Substitutions in an antibody Fv designed against an Asp23 family protein

The target was an Asp23 family protein from Actinomycetes, or possibly one domain of it. Its modelled site comprised a helix near the N-terminus, the following loop, and neighbouring strands and loops.

Target sequence: MTSAPEPDRAERLAALVLAVPDVADLHGGQFGEVATYLPGRRVSGISLTEDACAVHISVRYPANVVEVAARVRAALAAELAVPVHVTVEDVRSEGHPR

Starting Fv: VH: QVQLQESGPGLVKPSETLSLTCTVSGFTYKYPQDHWVRQAPGKGLEWLGVIVGGLVTKYNTPFTSRLTISVDTSKNQFSLKLSSVTAADTAVYYCARSKRNDDYHWGQGTLVTVSS VL: EIVLTQSPDFQSVTPKEKVTITCRASQSVGSNLHWYQQKPDQSPKLLIKHATTLESGIPSRFSGSGSGTDFTLTINSLEAEDAATYYCQQDYSWPLTFGQGTKLEIK

A model of the two together, with the target as the first chain:
């Protein structure tokens, strides 16, 4: 088996989002519609087009959703030439199962 | 359920590279936060850095030029390399894994002595 | 970088007494502040997560309070086994930082 494939840009963006404190997870939207599709895999919560990057997240309670969204936008803006639109879909309580 | 174990040489010569591996067993997140922390004898805890999802690194400022953290996802391992070590790098090195700001799990620690 | 300052650095206490340890952050960390206990030759053990939430398996004599910049760890009735060094840790922003530690000894 070859070594792991080179990470796609969407996968790098997902890791950047998940490095922001109080982001609980990426969120695929109410119907799973927010995603980037790659050969044999899918990056949920990231949709990158020539016009914009849409990022959907859940936030850990009791963090300030506006602050977290702003931090996510800032983290991605350094990597992208297009506008970044962050949507907070859910606020999750502590104690999620591992 | 999640268990972490540090491994690597306990003795490293000055100016050489300190190299450690953390092996993780149990459940694995798609985008874990994999940390290295150290503690010099008799001193407090010092965070060295993290790799998120095997892709995004954040290093503590004093270590940015000497530290590399990497991941081998096929073996559920992550590694630390600290170059150009001196006696000041003698410490117990801990690996830790978290899921965002939650679920911190620590290894038992391994002492690395930097000496001629 | 967010600096965490603990007080006191050291305290010698009598069993059954109430012990209070403080942690002050140089800027707000919201509730992203955790408390650890460390005994000699052991890894840090998580006691309190997110300022106030007791970790599973930790005795109820431990509690945490505070938010923003001022945090407190309380041991309501000290047991001999509680002799250890205690650290606060923030994960609100990179780099993660720890307080300098508070060593508790039993008289």
């Amino acid at each position: 088996m070859t070594s792991a494939p080179e990470p796609d840009r969407a996968e790098r963006l997902a890791a950047l989002v998940l490095a922001v404190p109080d982001v609980a997870d990426l969120h695929g939207g109410q119907f799973g519609e927010v995603a980037t599709y790659l050969p044999g895999r899918r990056v949920s919560g990231i949709s990158l087009t020539e016009d914009a990057c849409a990022v959907h997240i859940s936030v850990r309670y009791p963090a300030n959703v506006v602050e977290v969204a702003a931090r996510v936008r800032a983290a991605l803006a350094a990597e992208l030439a297009v506008p970044v639109h962050v949507t907070v879909e859910d606020v999750r309580s502590e104690g999620h199962p591992r | 359920q999640v268990q972490l174990q540090e491994s690597g040489p306990g003795l490293v010569k000055p100016s050489e590279t300190l190299s450690l591996t953390c092996t993780v067993s149990g459940f694995t997140y798609k985008y874990p936060q994999d940390h290295w922390v150290r503690q010099a004898p008799g001193k407090g805890l010092e965070w060295l850095g993290v790799i998120v999802g095997g892709l995004v690194t954040k290093y503590n400022t004093p270590f940015t030029s000497r530290l590399t953290i990497s991941v081998d996802t096929s073996k559920n391992q992550f590694s630390l390399k600290l170059s150009s070590v001196t006696a000041a790098d003698t410490a117990v090195y801990y690996c830790a894994r978290s899921k965002r700001n939650d679920d911190y799990h620590w290894g038992q620690g391994t002492l690395v002595t930097v000496s001629s | 970088e967010i600096v965490l300052t603990q007080s006191p650095d050291f305290q010698s206490v009598t069993p059954k007494e109430k012990v209070t340890i403080t942690c002050r952050a140089s800027q707000s960390v919201g509730s992203n502040l955790h408390w650890y206990q460390q005994k000699p030759d052991q890894s840090p053990k998580l006691l309190i997560k997110h300022a106030t939430t007791l970790e599973s398996g930790i005795p109820s004599r431990f509690s945490g309070s505070g938010s923003g910049t001022d945090f407190t760890l309380t041991i309501n009735s000290l047991e001999a086994e509680d002799a250890a060094t205690y650290y606060c840790q923030q994960d609100y922003s990179w780099p993660l930082t720890f307080g300098q530690g508070t060593k508790l000894e039993i008289k």

Numbering ran sequentially along each chain. Binder residues are labelled heavy or light, and their contact partners belong to the target. All structures and binding outcomes were predicted rather than measured. Each mutant was compared with the template, the best design up to that point.

1. For this binder, heavy Leu55Ile was predicted to be binding-neutral and was not retained. The CDR-H2 leucine lay against Pro7, Glu11 and Ala15. Isoleucine, similar in size and hydrophobicity, kept these contacts and also reached Arg12, without evident benefit.

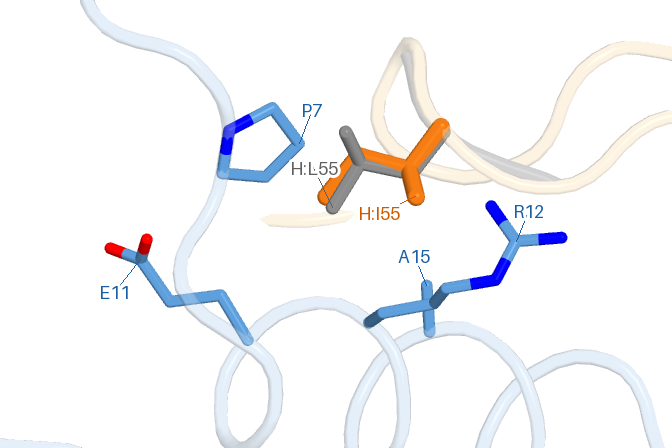
Heavy Leu55Ile, with the old side chain gray, the new one orange, and target Pro7, Glu11, Arg12 and Ala15 blue. The close-ups each come from a single predicted structure, whose polar contacts are dashed; the text goes by what most predictions agree on, which may be fewer bonds.

2. Heavy Gln33Phe was a probable improvement in the model and became the template. In CDR-H1, a hydrogen bond to the Leu18 backbone gave way to packing against Leu18 and Ala19. The ring presumably suited this nonpolar patch well enough to offset the contacts lost by heavy Val52, Leu55 and Arg100 with Ala19, Ala15 and Leu18, respectively.

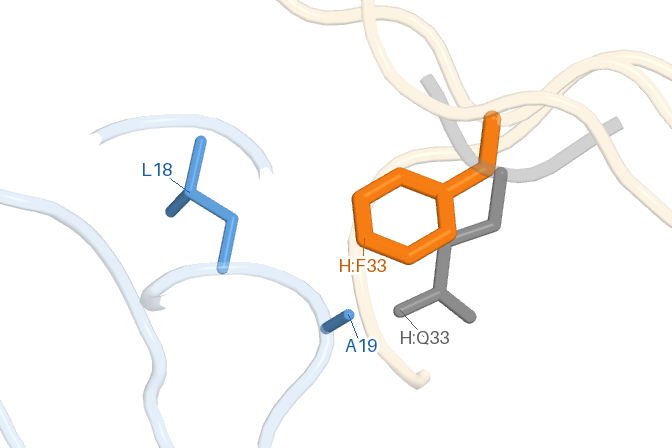
Heavy Gln33Phe beside target Leu18 and Ala19.

3. Checked in silico, light Ser31Thr looked neutral, and the template stood. The CDR-L1 serine only grazed Pro62, whereas threonine hydrogen-bonded to Arg60. Light His50 and Thr53 also gained hydrogen bonds to Glu94, but these polar additions brought no net advantage.

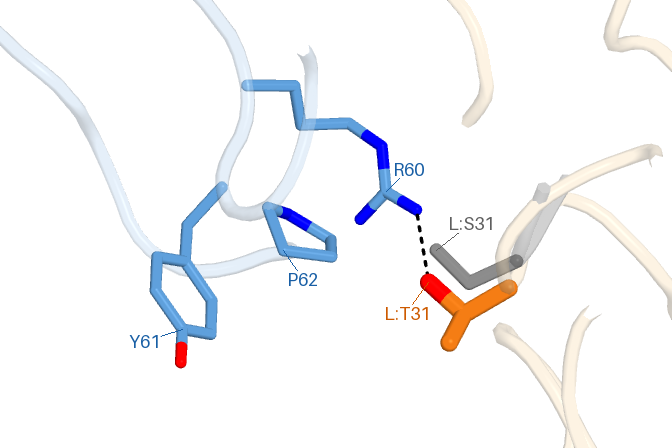
Light Ser31Thr beside target Arg60, Tyr61 and Pro62.

4. The heavy Arg100Tyr mutant was dropped, with far worse predicted binding. In the template, this CDR-H3 arginine hydrogen-bonded through its backbone to Arg60; the mutant could not be placed reliably. Arginine had paired with Asp25 in the starting design, so losing its charge and reach may have mattered.

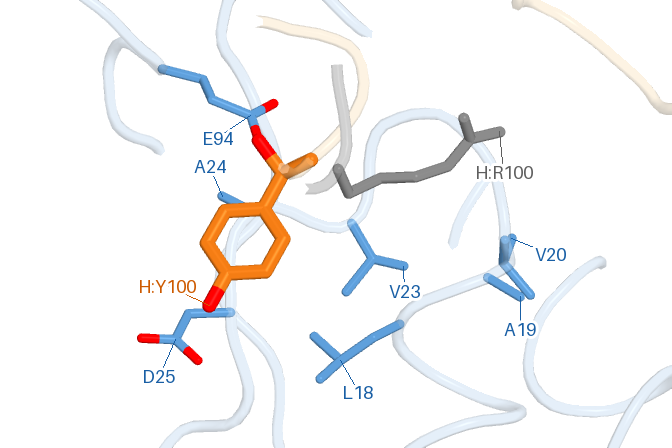
Heavy Arg100Tyr with target Leu18, Ala24 and Asp25.

5. Heavy Val52Glu was predicted to hinder binding severely and was rejected. The CDR-H2 valine had rested on Ala15, and no dependable complex emerged with glutamate. Burying a carboxylate against this nonpolar helix face was probably costly.

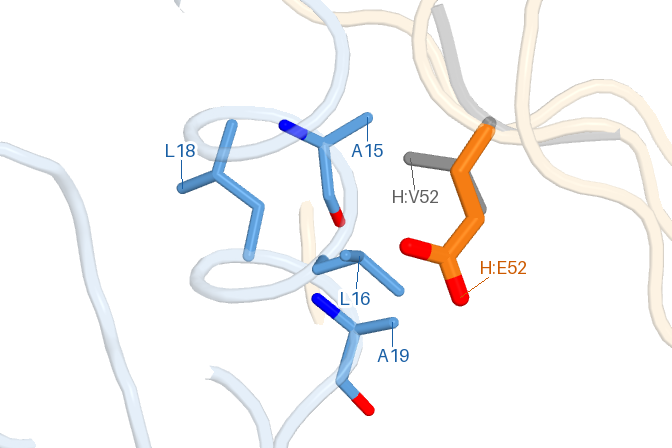
Heavy Val52Glu laid onto the template's pose, near target Ala15, Leu16, Leu18 and Ala19.

6. Heavy Leu55Ile, repeated on the newer template, was again modelled as a probable tie and set aside. Leucine contacted Glu11 and Arg12, its backbone hydrogen-bonding to the latter. Isoleucine lost that bond but extended the packing to Pro7 and Ala15, perhaps an even exchange.

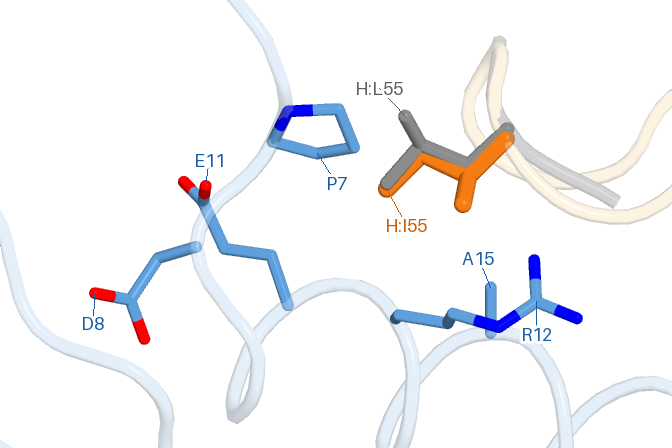
Heavy Leu55Ile with target Pro7, Glu11, Arg12 and Ala15.

7. In silico, light Ser31Asp appeared to change little and was not kept. Where serine had brushed Pro62, aspartate formed a salt bridge with Arg60. It also lay near the negatively charged Glu94, so attraction and repulsion may have cancelled.

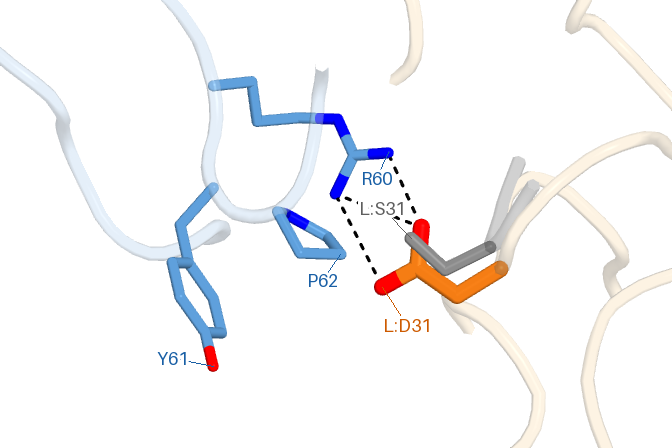
Light Ser31Asp near target Arg60, Tyr61 and Pro62.

8. The mutant combining heavy Val52Leu and heavy Leu55Ser was discarded, being expected to bind far worse. Valine had met Ala15, and leucine Glu11 and Arg12, but the mutant had no convincing binding mode. Crowding at the first position or lost hydrophobic surface at the second could have been responsible.

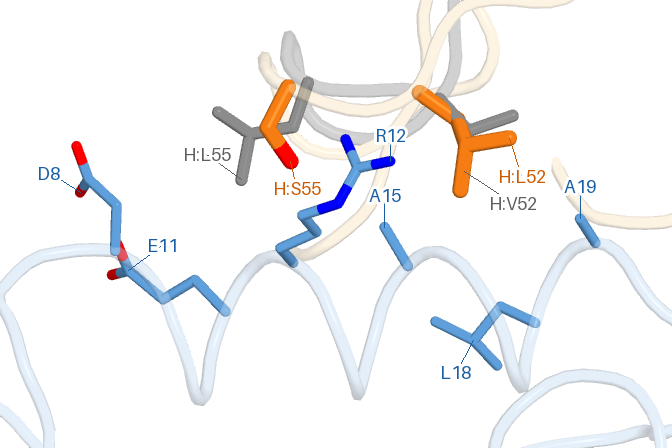
Heavy Val52Leu and Leu55Ser with target Glu11, Arg12, Ala15 and Ala19.

9. For this binder, heavy Val56Leu hindered predicted binding and was not adopted. The CDR-H2 valine touched Arg12, Ala15 and Leu16. Leucine lost Arg12, and the backbone hydrogen bond from heavy Leu55 to that residue also disappeared. The longer side chain may have shifted the loop, at a cost that new contacts between heavy Arg100 and Ala19 did not repay.

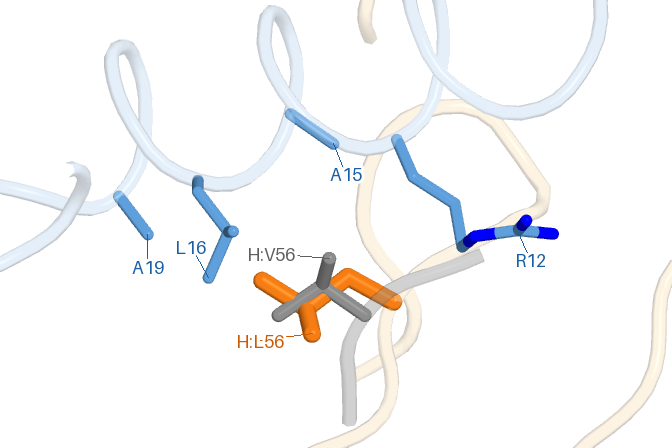
Heavy Val56Leu beside target Arg12, Ala15, Leu16 and Ala19.

10. Heavy Val52Lys with light Trp94Val was computed to be a probable severe impairment, leaving the template unchanged. Heavy Val52 had contacted Ala15, while light Trp94, in CDR-L3, lay against Ala19 and hydrogen-bonded to its backbone. No reliable arrangement was found, and the effects of adding a charge and removing a ring could not be separated.

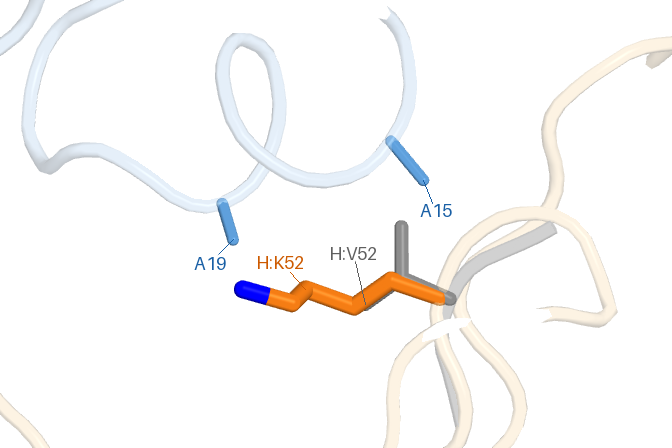
Heavy Val52Lys laid onto the template's pose, near target Ala15 and Ala19.

11. Examined in silico, heavy Arg100Tyr with heavy Asn101Asp looked like a large downgrade and was rejected. Both original residues had contacted Arg60, and the asparagine also hydrogen-bonded to the Asp22 backbone. The mutant's placement was uncertain. Since the tyrosine alone had been very damaging, the aspartate's contribution remained unknown.

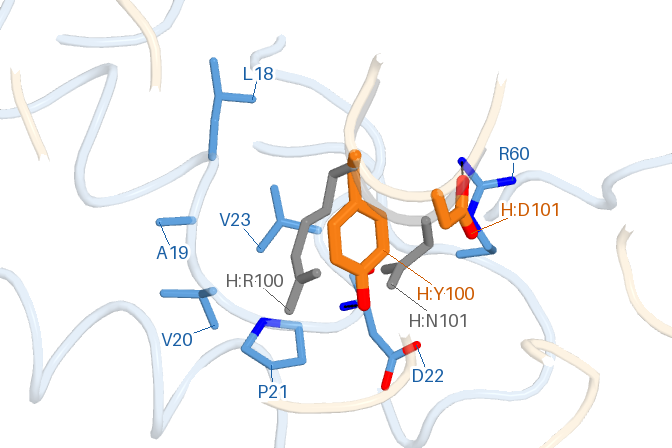
Heavy Arg100Tyr and Asn101Asp with target Pro21, Asp22 and Arg60.

12. The mutant carrying light Ser31Thr and light Tyr92Gly was kept as the template, with better predicted binding. Threonine, like serine, scarcely reached Pro62, while glycine in CDR-L3 retained only a trace of the tyrosine's contact with Pro21. These contacts did not explain the gain. Threonine alone had been neutral, which pointed to the glycine or to the combination.

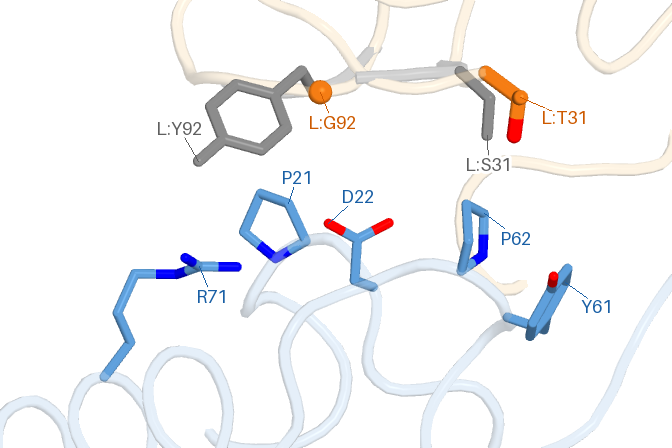
Light Ser31Thr and Tyr92Gly with target Pro21, Asp22, Pro62 and Arg71.

13. Heavy Arg100Ile was predicted to hinder binding greatly and was dropped. In this template, arginine lay along Leu18 and Ala24 and hydrogen-bonded to the Ala24 backbone. Isoleucine instead met Ala19 and Pro21, with its own backbone bonded to Arg60. Like tyrosine, it apparently could not replace a long side chain with a charged tip.

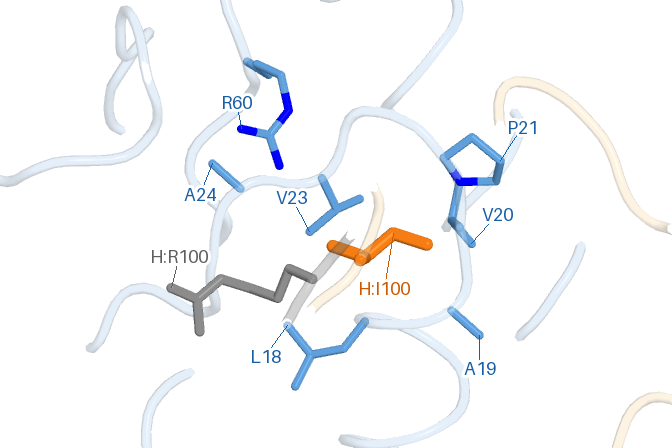
Heavy Arg100Ile with target Leu18, Ala19, Pro21, Ala24 and Arg60.

14. Heavy Asn101Arg was modelled as a probable improvement and became the template. Asparagine had by then only skimmed Pro21. Arginine packed against it and hydrogen-bonded to the backbones of Leu18 and Ala19, although heavy Arg100 lost its packing with Ala24. The longer, cationic side chain plausibly suited the carbonyls exposed at the end of the helix.

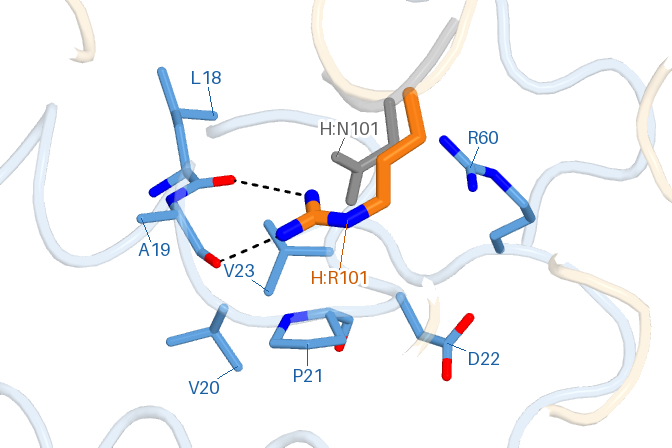
Heavy Asn101Arg beside target Leu18, Ala19 and Pro21.

15. Checked computationally, heavy Lys99Arg looked equivalent to the template and was not carried forward. The CDR-H3 lysine had no persistent partner, whereas arginine reached Pro97. That residue lay near the target's C-terminus, where mobility may have made a contact worth little.

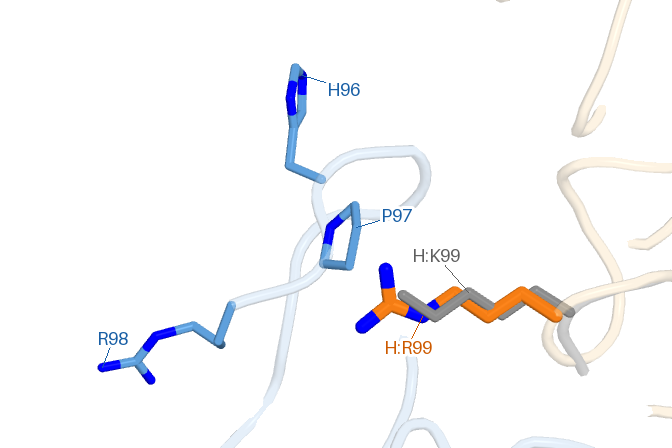
Heavy Lys99Arg near target His96, Pro97 and Arg98.

16. The light Trp94Val mutant was discarded, with much weaker computed binding. Tryptophan had covered Ala19 and Pro21 and hydrogen-bonded to the Ala19 backbone; valine made no lasting contact. It lacked both the broad ring and the indole hydrogen-bond donor, which probably accounted for the loss.

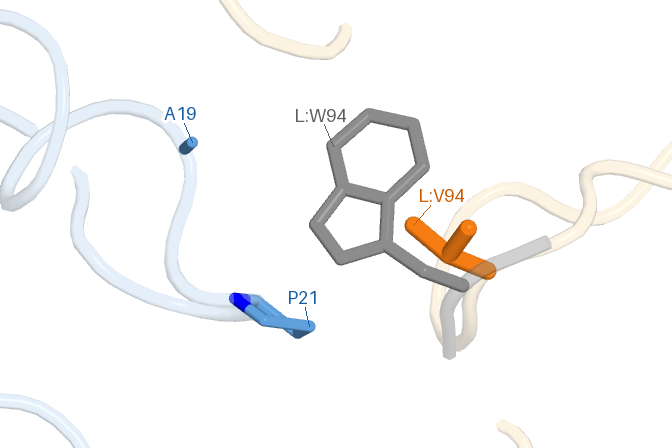
Light Trp94Val beside target Ala19 and Pro21.

17. Together, heavy Tyr31Lys and heavy Val56Ile were predicted to hinder binding and were not retained. The CDR-H1 lysine kept the tyrosine's contacts with Ala14 and Leu18 and added a salt bridge to Glu11, while isoleucine preserved the valine's partners. However, hydrogen bonds from heavy Lys30 to the Arg42 backbone and from the heavy Leu55 backbone to Arg12 were lost. These losses may have outweighed the salt bridge, though neither substitution could be singled out.

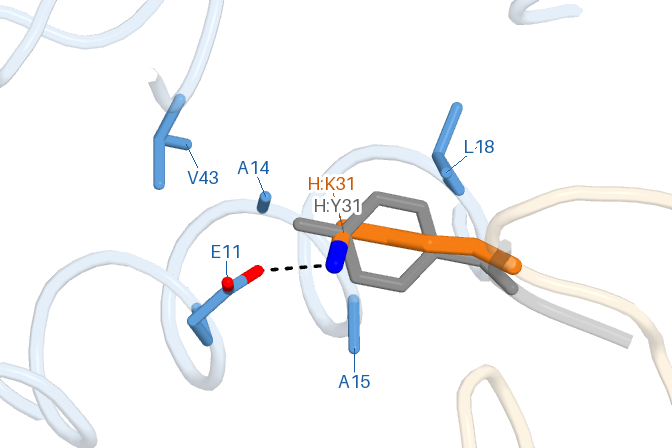
Heavy Tyr31Lys with target Glu11, Ala14 and Leu18.

18. Heavy Asp102Asn was a probable tie in the model, and the template stood. The CDR-H3 aspartate made marginal contact with Glu94, whereas asparagine hydrogen-bonded to it. An amide should have suited this acidic neighbour, but the bond may have gained little over solvation by water.

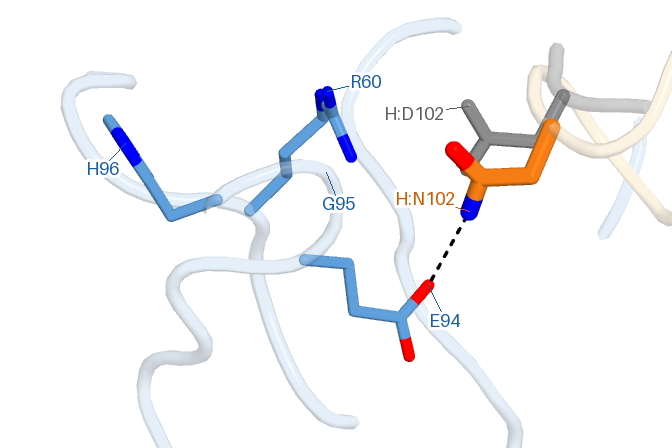
Heavy Asp102Asn near target Arg60, Glu94 and His96.

The best design overall was mutant 14, which carried heavy Gln33Phe and Asn101Arg together with light Ser31Thr and Tyr92Gly. It was predicted to bind far better than the starting Fv, and its interface was modelled with confidence.

Final Fv: VH: QVQLQESGPGLVKPSETLSLTCTVSGFTYKYPFDHWVRQAPGKGLEWLGVIVGGLVTKYNTPFTSRLTISVDTSKNQFSLKLSSVTAADTAVYYCARSKRRDDYHWGQGTLVTVSS VL: EIVLTQSPDFQSVTPKEKVTITCRASQSVGTNLHWYQQKPDQSPKLLIKHATTLESGIPSRFSGSGSGTDFTLTINSLEAEDAATYYCQQDGSWPLTFGQGTKLEIK

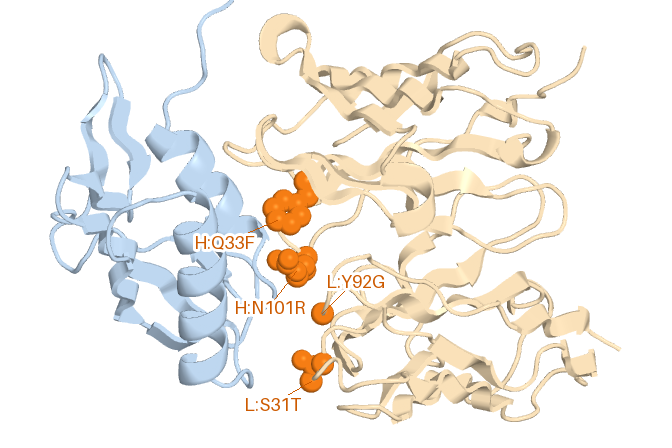
The final complex, with the target pale blue, the binder pale orange, and side chains differing from the start as orange spheres.

Overall, the predictions favoured nonpolar packing along the target helix and hydrogen bonds to the backbone at and beyond its end. On the helix, they preferred phenylalanine at heavy 33 over Leu18 and Ala19, compact valines at heavy 52 and 56 beside Ala15, and either leucine or isoleucine at heavy 55. Further along, they favoured large hydrogen-bond donors: light Trp94 at Ala19 and Pro21, heavy Arg101 at the Leu18 and Ala19 backbone, and heavy Arg100, which bonded to Ala24 and formed a salt bridge with Asp25 in the final model. Glycine at light 92 was favoured alongside threonine at light 31, for unclear reasons.

The predictions argued against an acidic residue at heavy 52, leucine at heavy 56, tyrosine or isoleucine at heavy 100, and a small side chain at light 94. Additional peripheral contacts with target Arg60, Glu94 or Pro97 offered no expected gain in binding.